# Reading an antibody interface with RNA polymerase subunit sigma

Target, RNA polymerase subunit sigma (possibly one domain of it): MMEWENKLYQILLPGREALGVMEDWLECNIETDIRLRRAKTKGHLVIETTDTMFANRIRMWHPGCKIHIKDLK

Starting antibody Fv: VH: QVQLQQSGPRLVRPSQTLSLTCAISGDSVSSTKSIWSWIRQSPSRGLEWLGRTYLRSRWSNDYAVSVKSRITVNPDTSRNQFTLQLNSVTPEDTALYYCARMYGIFIAFDIWGQGTLVTVSS VL: QSALTQPASVSGSPGQSITISCTGTSSDIGALDFVSWYQQHPDKAPKVLLYEVNKRPSGVSSRFSGSKSGNTASLTISGLQAEDQADYHCSSGTFDVLFVFGGGTKLTVL

Structure prediction before any mutation:
Amino acid sequence: MMEWENKLYQILLPGREALGVMEDWLECNIETDIRLRRAKTKGHLVIETTDTMFANRIRMWHPGCKIHIKDLK
Amino acid sequence: QVQLQQSGPRLVRPSQTLSLTCAISGDSVSSTKSIWSWIRQSPSRGLEWLGRTYLRSRWSNDYAVSVKSRITVNPDTSRNQFTLQLNSVTPEDTALYYCARMYGIFIAFDIWGQGTLVTVSS
Amino acid sequence: QSALTQPASVSGSPGQSITISCTGTSSDIGALDFVSWYQQHPDKAPKVLLYEVNKRPSGVSSRFSGSKSGNTASLTISGLQAEDQADYHCSSGTFDVLFVFGGGTKLTVL
């Protein structure tokens, strides 16, 4: 809740890869808020999180992902 | 229980290709929950990550910059193994070579092969 | 040379606590929380002790703990035992090279 967590990570992945991330998150019981939504790009989903550690984890496991970082107030 | 068993020649001449195999039991090389790496260890450089192979939407690789022009890491799904090929070796490639797994979404090498000492010498 | 700097050796007596440092840069340890520590006994493969700075895998003693401040990560071993005599390696993820390791630290238990 401090200024270090004032970023929203929007991570674009192919749908199967995004669903796999969600399954791994649930199976590992990681306590963080993540949200899944449809992307404009067909066959793709967007994972949204304010957890920098989780976002960087996805970068390392899915190097082909596209990440947009939105500053929050 | 997951185990990684390495095989391959121990002596390679300069300019030749170093080839090693890592056989997997207890997991599948095609598992989308696993990433398969090669790491080497020498007295002068310590541990050095070389590269990896993994299946996501398709098979993919990432390689360390230091070896990127010479390295290939390939899966072999029919034999449930993966291989390292390092071309144009020199004595500086002499090292103890390990295969290793990274599993789940955690950033650590949780299972290692037994190691293969490869000597590059005339 | 290693991308991460560790002391070449450390020593301690049984029952004491010791700390091993691992210093990197703002591009690895300073940027990411993907620090791991590996224990390696002679003629054995490395074994993961800690991941993500301070998390222990199942089966690893709570005597091993980790921390990070700035570009330096630390492994602390409390209640030192003879079996802790080994080489210890740190590693960090980076986006540029994916993984880097320290040069290793030899722990001697006196």

The site is mostly helical. It includes the acidic Glu17, Asp24 and Glu27, and a stretch presenting Arg57, Arg59, Met60 and Trp61. Antibody residues are always marked VH or VL, and unmarked residues belong to the target. Numbering runs sequentially along each chain. All structures and outcomes here come from computation, and none from experiment.

## CDR-H1, CDR-L2 and the charged contacts

Problem: What does arginine in place of VH Lys33, in CDR-H1, do?

Solution: It is predicted to boost binding, and this variant becomes the running best. Both side chains form salt bridges with Asp24 and Glu27. Arginine's broad guanidinium group may meet these acids at better angles, although contacts also shift elsewhere, leaving the cause uncertain.

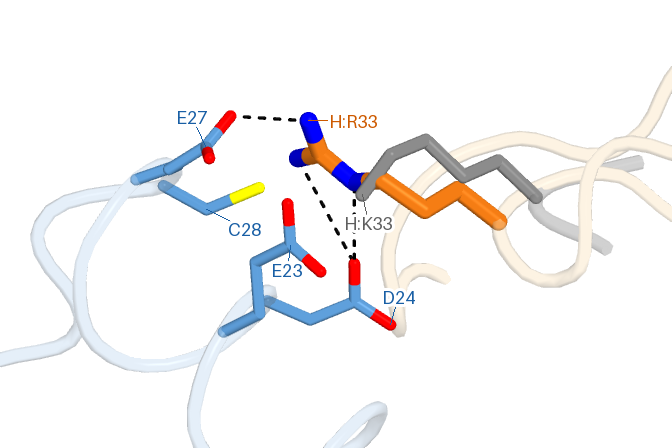
Arginine (orange) in place of VH Lys33 (gray), with target Asp24 and Glu27 in blue. Here and below, any dashes link polar atoms that lie close in one sampled model; the text counts only contacts that most of the models share.

Problem: How does tryptophan fare in place of VL Glu52, in CDR-L2?

Solution: Predicted binding is weaker, so glutamate stays. It forms a salt bridge with Arg57 and rests against Met53. Losing the charge pair is a plausible cost, but the variant cannot be placed reliably on the target, so its contacts are unknown.

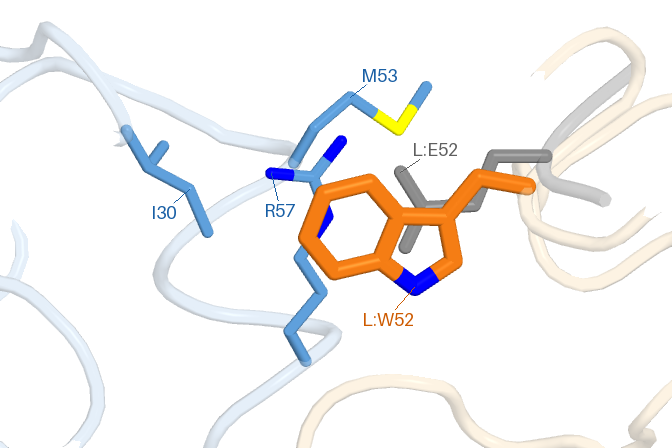
Tryptophan in place of VL Glu52, with target Met53 and Arg57.

## CDR-H3 and CDR-L3 against the helices

Problem: What follows from phenylalanine in place of VH Ile105, in CDR-H3?

Solution: Predicted binding is stronger, and the change is carried forward. Isoleucine touches Asp24, Phe54, Arg57 and Trp61. Phenylalanine keeps these partners, reaches Val21, Ile30 and Ile58, and adds a backbone hydrogen bond to Arg57 beside the existing one to Trp61. The ring appears to fill a largely nonpolar pocket more completely.

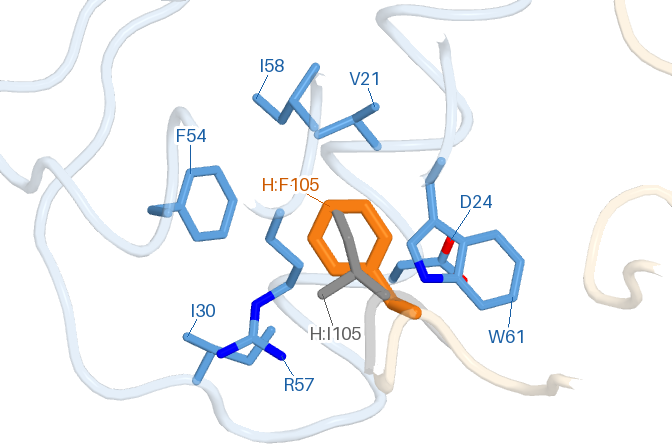
Phenylalanine in place of VH Ile105, with target Val21, Ile30, Phe54, Ile58 and Trp61.

Problem: What happens with leucine in place of VH Phe106, in CDR-H3, together with alanine in place of VL Val97, in CDR-L3?

Solution: The pair is predicted to boost binding, and both join the running best. VH Leu106 gives up the ring's contact with Cys28 but retains the backbone hydrogen bond to Trp61. VL Ala97 settles against Met60, whereas valine had no consistent partner, and VL Phe95 stops packing against Arg59 and Met60. Neither change is tested alone, so neither can take the credit.

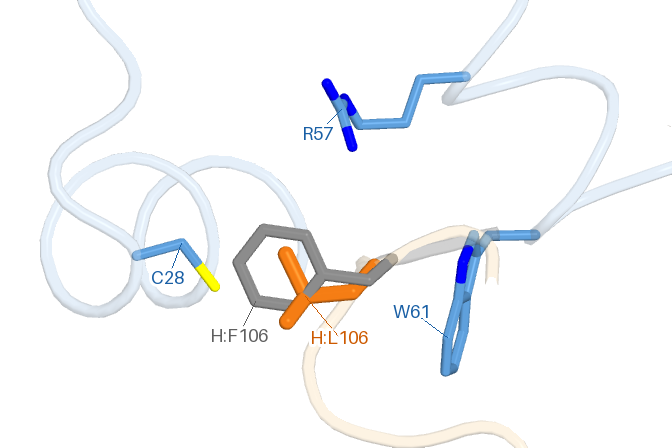
Leucine in place of VH Phe106, with target Cys28, Arg57 and Trp61.

Problem: What is the effect of tryptophan in place of VL Phe95, in CDR-L3?

Solution: Predicted binding is about the same, and the running best stands. Either residue hydrogen-bonds to Arg59 through the backbone, which may explain why a larger ring adds little. New VH contacts with Pro14, Trp61 and Pro63 bring no clear benefit.

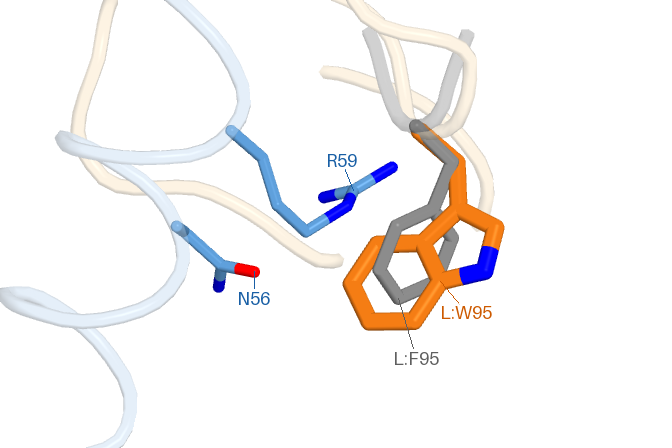
Tryptophan in place of VL Phe95, with target Asn56 and Arg59.

## The VH loops around Met60, Trp61 and Asp24

Problem: How does glycine fare in place of VH Ser34, in CDR-H1?

Solution: Predicted binding is far weaker, and serine stays. Serine only grazes Trp61, and the variant's position on the target is uncertain, so contacts do not explain the drop. Glycine's flexibility may unsettle the loop.

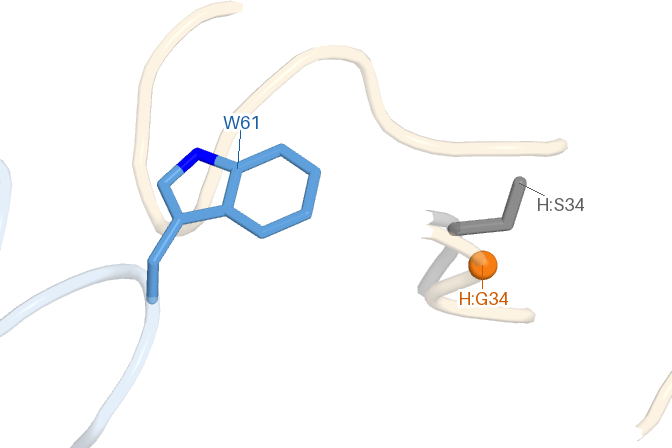
Glycine in place of VH Ser34, with target Trp61 and the variant laid onto the earlier design's pose.

Problem: What does isoleucine in place of VH Arg52, in CDR-H2, do?

Solution: It is predicted to diminish binding and is set aside. Arginine donates a hydrogen bond to the backbone of Met60, while isoleucine's shorter, nonpolar side chain finds no lasting contact. That loss may contribute, but CDR-L3 also rearranges, with VL Leu98 replacing VL Ala97 against Met60.

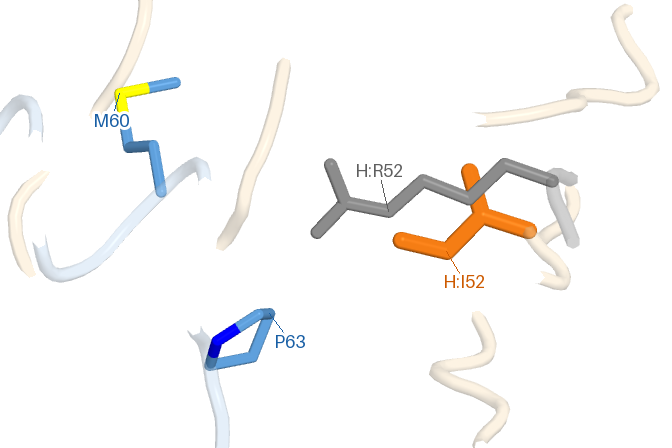
Isoleucine in place of VH Arg52, with target Met60 and Pro63.

Problem: What comes of leucine in place of VH Ile35, in CDR-H1?

Solution: Predicted binding is essentially unchanged, so isoleucine remains. Both isomers lie against Trp61, suggesting that this nonpolar contact tolerates either branching pattern.

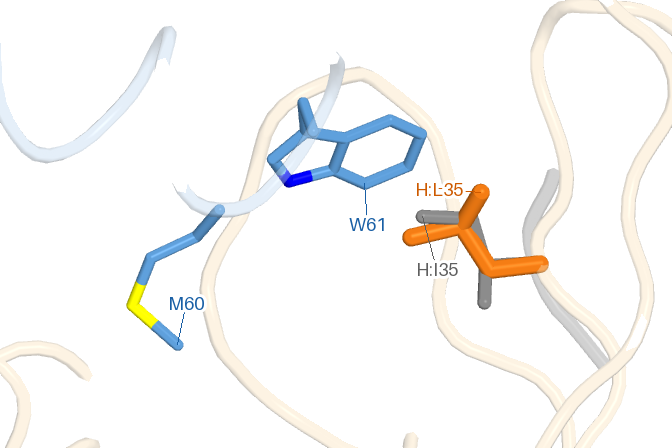
Leucine in place of VH Ile35, with target Met60 and Trp61.

Problem: What happens with methionine in place of VH Ile35 and glycine in place of VH Phe105?

Solution: Together they are predicted to diminish binding, and neither is kept. Methionine still touches Trp61. Glycine preserves the backbone hydrogen bond to Trp61 but loses the one to Arg57, along with all the ring's packing. The emptied pocket is the likelier cause, though the two changes are not separated.

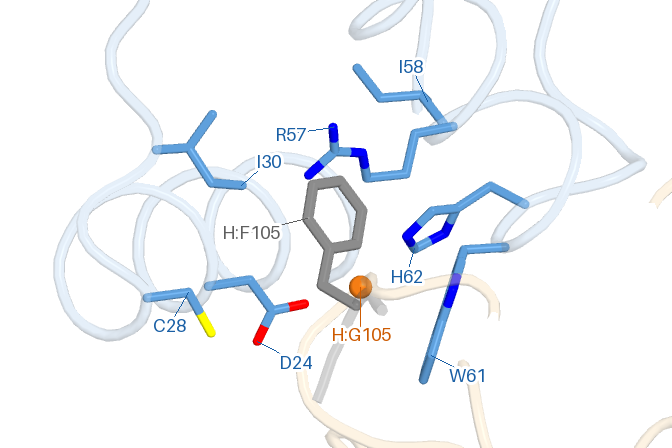
Glycine in place of VH Phe105, with target Asp24, Ile30, Arg57, Ile58 and Trp61.

Problem: What is the effect of tryptophan in place of VH Gly104, in CDR-H3?

Solution: Predicted binding is weaker, so glycine is retained. Glycine only brushes Cys28 and Trp61, while tryptophan presses against both, reaches Asp24 and gains a backbone hydrogen bond to Arg57. However, VH Phe105 loses Asp24 and Phe54, and VH Arg52 loses its bond to Met60. The added bulk seems to gain contacts at its neighbours' expense.

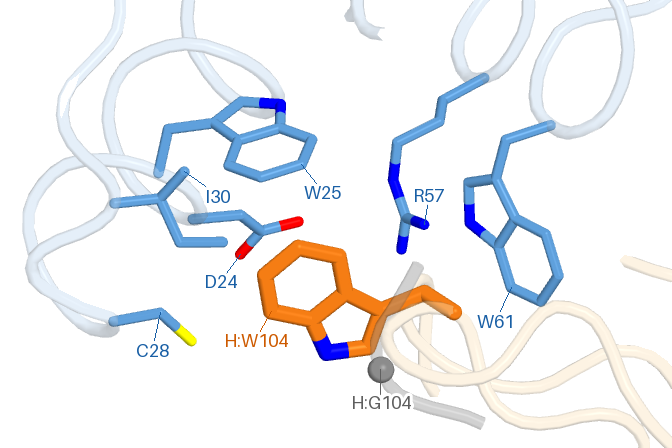
Tryptophan in place of VH Gly104, with target Asp24, Cys28, Arg57 and Trp61 and the old binder laid onto the new pose.

Problem: How does histidine fare in place of VH Arg33?

Solution: This change is predicted to diminish binding, and arginine stays. Salt bridges with Asp24 and Glu27 give way to a hydrogen bond with Asp24. Shorter and mostly neutral, histidine probably suits this acidic patch less well.

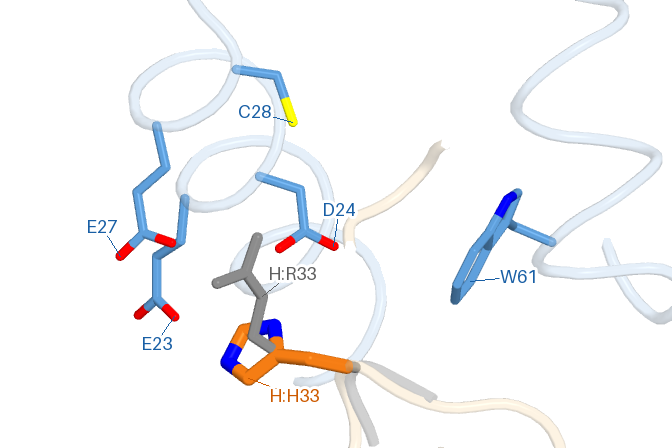
Histidine in place of VH Arg33, with target Asp24 and Glu27.

Problem: What follows from alanine in place of VH Met102, in CDR-H3?

Solution: Predicted binding is much weaker, and the change is dropped. Methionine lies against Trp61, which alanine's methyl group scarcely reaches. The shorter side chain probably leaves a gap beside the indole ring.

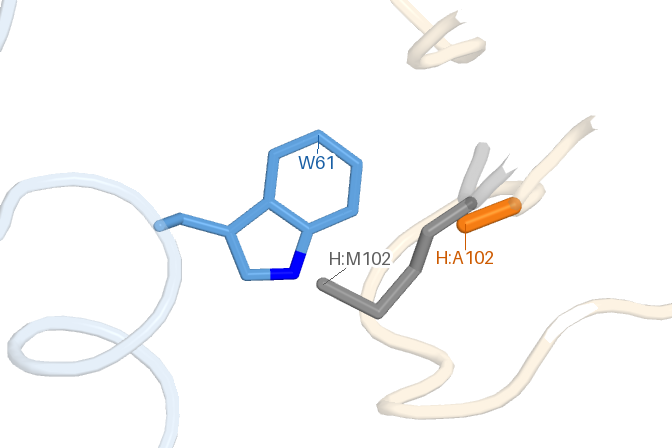
Alanine in place of VH Met102, with target Trp61.

Problem: What about tryptophan in place of VH Met102?

Solution: It too is predicted to diminish binding sharply, so methionine remains. Tryptophan touches Met60 as well as Trp61, but VH Phe105 and VH Leu106 lose their backbone hydrogen bonds to Trp61, and VH Arg52 loses its bond to Met60. Taken with alanine, this suggests a space that needs filling but cannot hold a large, rigid ring.

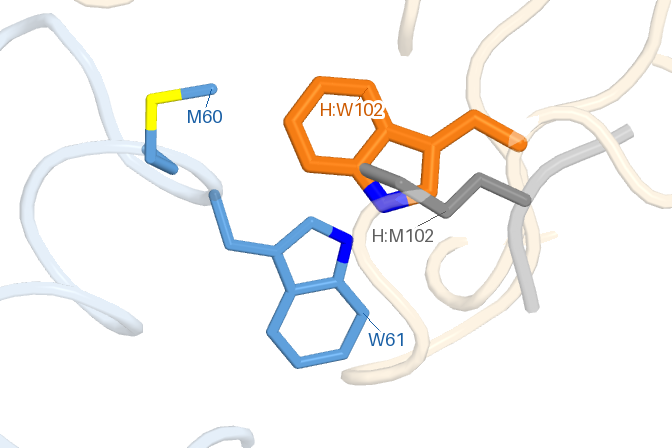
Tryptophan in place of VH Met102, with target Met60 and Trp61.

## The VL loops beside Arg57 and Arg59

Problem: What does tyrosine in place of VL Glu52 do?

Solution: Predicted binding is far weaker, and the running best keeps glutamate. Tyrosine lies against Arg57 and hydrogen-bonds to it, but the salt bridge is gone. Since tryptophan also fares worse here, the position appears to favor negative charge over aromatic bulk.

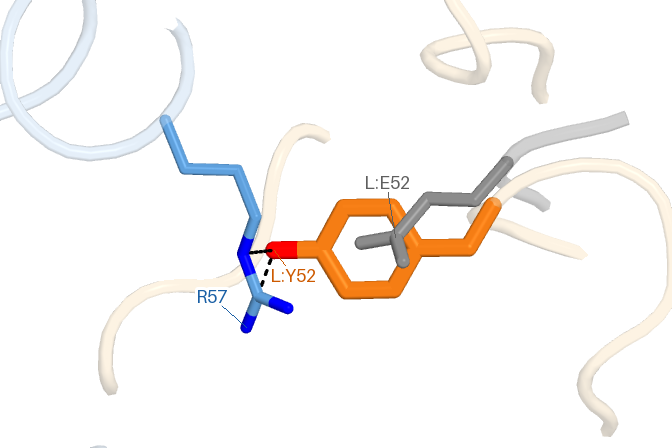
Tyrosine in place of VL Glu52, with target Arg57.

Problem: What comes of isoleucine in place of VL Phe95?

Solution: It is predicted to boost binding and is kept. The backbone hydrogen bond to Arg59 persists, as it does with either aromatic residue. Elsewhere, VL Ala97 gains contact with Arg59 and the framework residue VH Asp62 meets Pro63, while VH Arg52 loses its bond to Met60. The smaller side chain may let CDR-L3 settle differently, but its own contacts do not explain the gain.

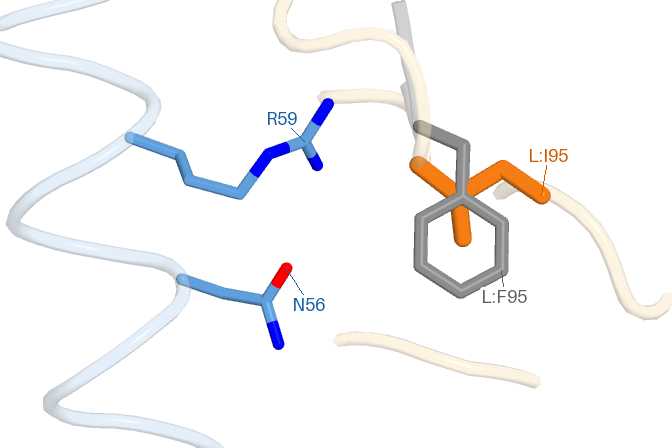
Isoleucine in place of VL Phe95, with target Asn56 and Arg59.

## The whole interface

The best design overall carries VH Arg33, VH Phe105, VH Leu106, VL Ile95 and VL Ala97. Its predicted binding is far stronger than that of the starting antibody, and its interface is modelled with confidence.

Its sequence: VH: QVQLQQSGPRLVRPSQTLSLTCAISGDSVSSTRSIWSWIRQSPSRGLEWLGRTYLRSRWSNDYAVSVKSRITVNPDTSRNQFTLQLNSVTPEDTALYYCARMYGFLIAFDIWGQGTLVTVSS VL: QSALTQPASVSGSPGQSITISCTGTSSDIGALDFVSWYQQHPDKAPKVLLYEVNKRPSGVSSRFSGSKSGNTASLTISGLQAEDQADYHCSSGTIDALFVFGGGTKLTVL

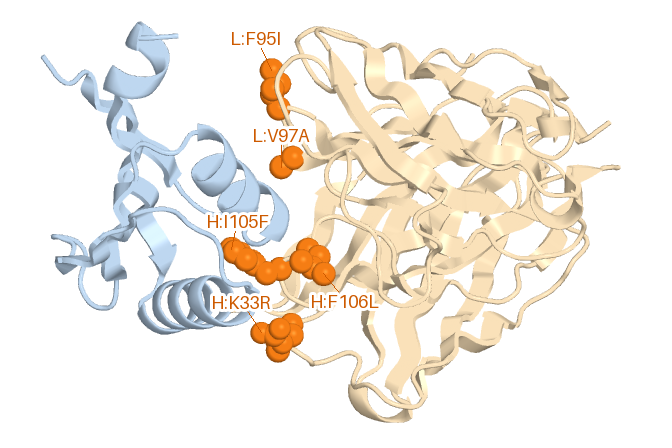
The whole complex, with the target pale blue, the antibody pale orange and side chains that differ from the start as orange spheres.

The predictions favor a close nonpolar fit around Trp61. That means an aromatic ring at VH 105 reaching toward Ile30 and Phe54, a flexible, medium-sized methionine at VH 102, and isoleucine or leucine at VH 35. Near Arg59 and Met60, they prefer isoleucine to an aromatic ring at VL 95, while alanine at VL 97 is supported only together with leucine at VH 106.

Around this core, they favor complementary charges: glutamate at VL 52 facing Arg57, and arginine at VH 33 facing the acidic patch, where the best design retains the salt bridge to Asp24. Arginine is also preferred to isoleucine at VH 52, even though the best design lacks its hydrogen bond to Met60.

They argue against glycine at VH 34, neutral replacements in the salt bridges, shrinking VH 102 to alanine, and tryptophan at VH 102 or VH 104, where new contacts come at the cost of existing ones.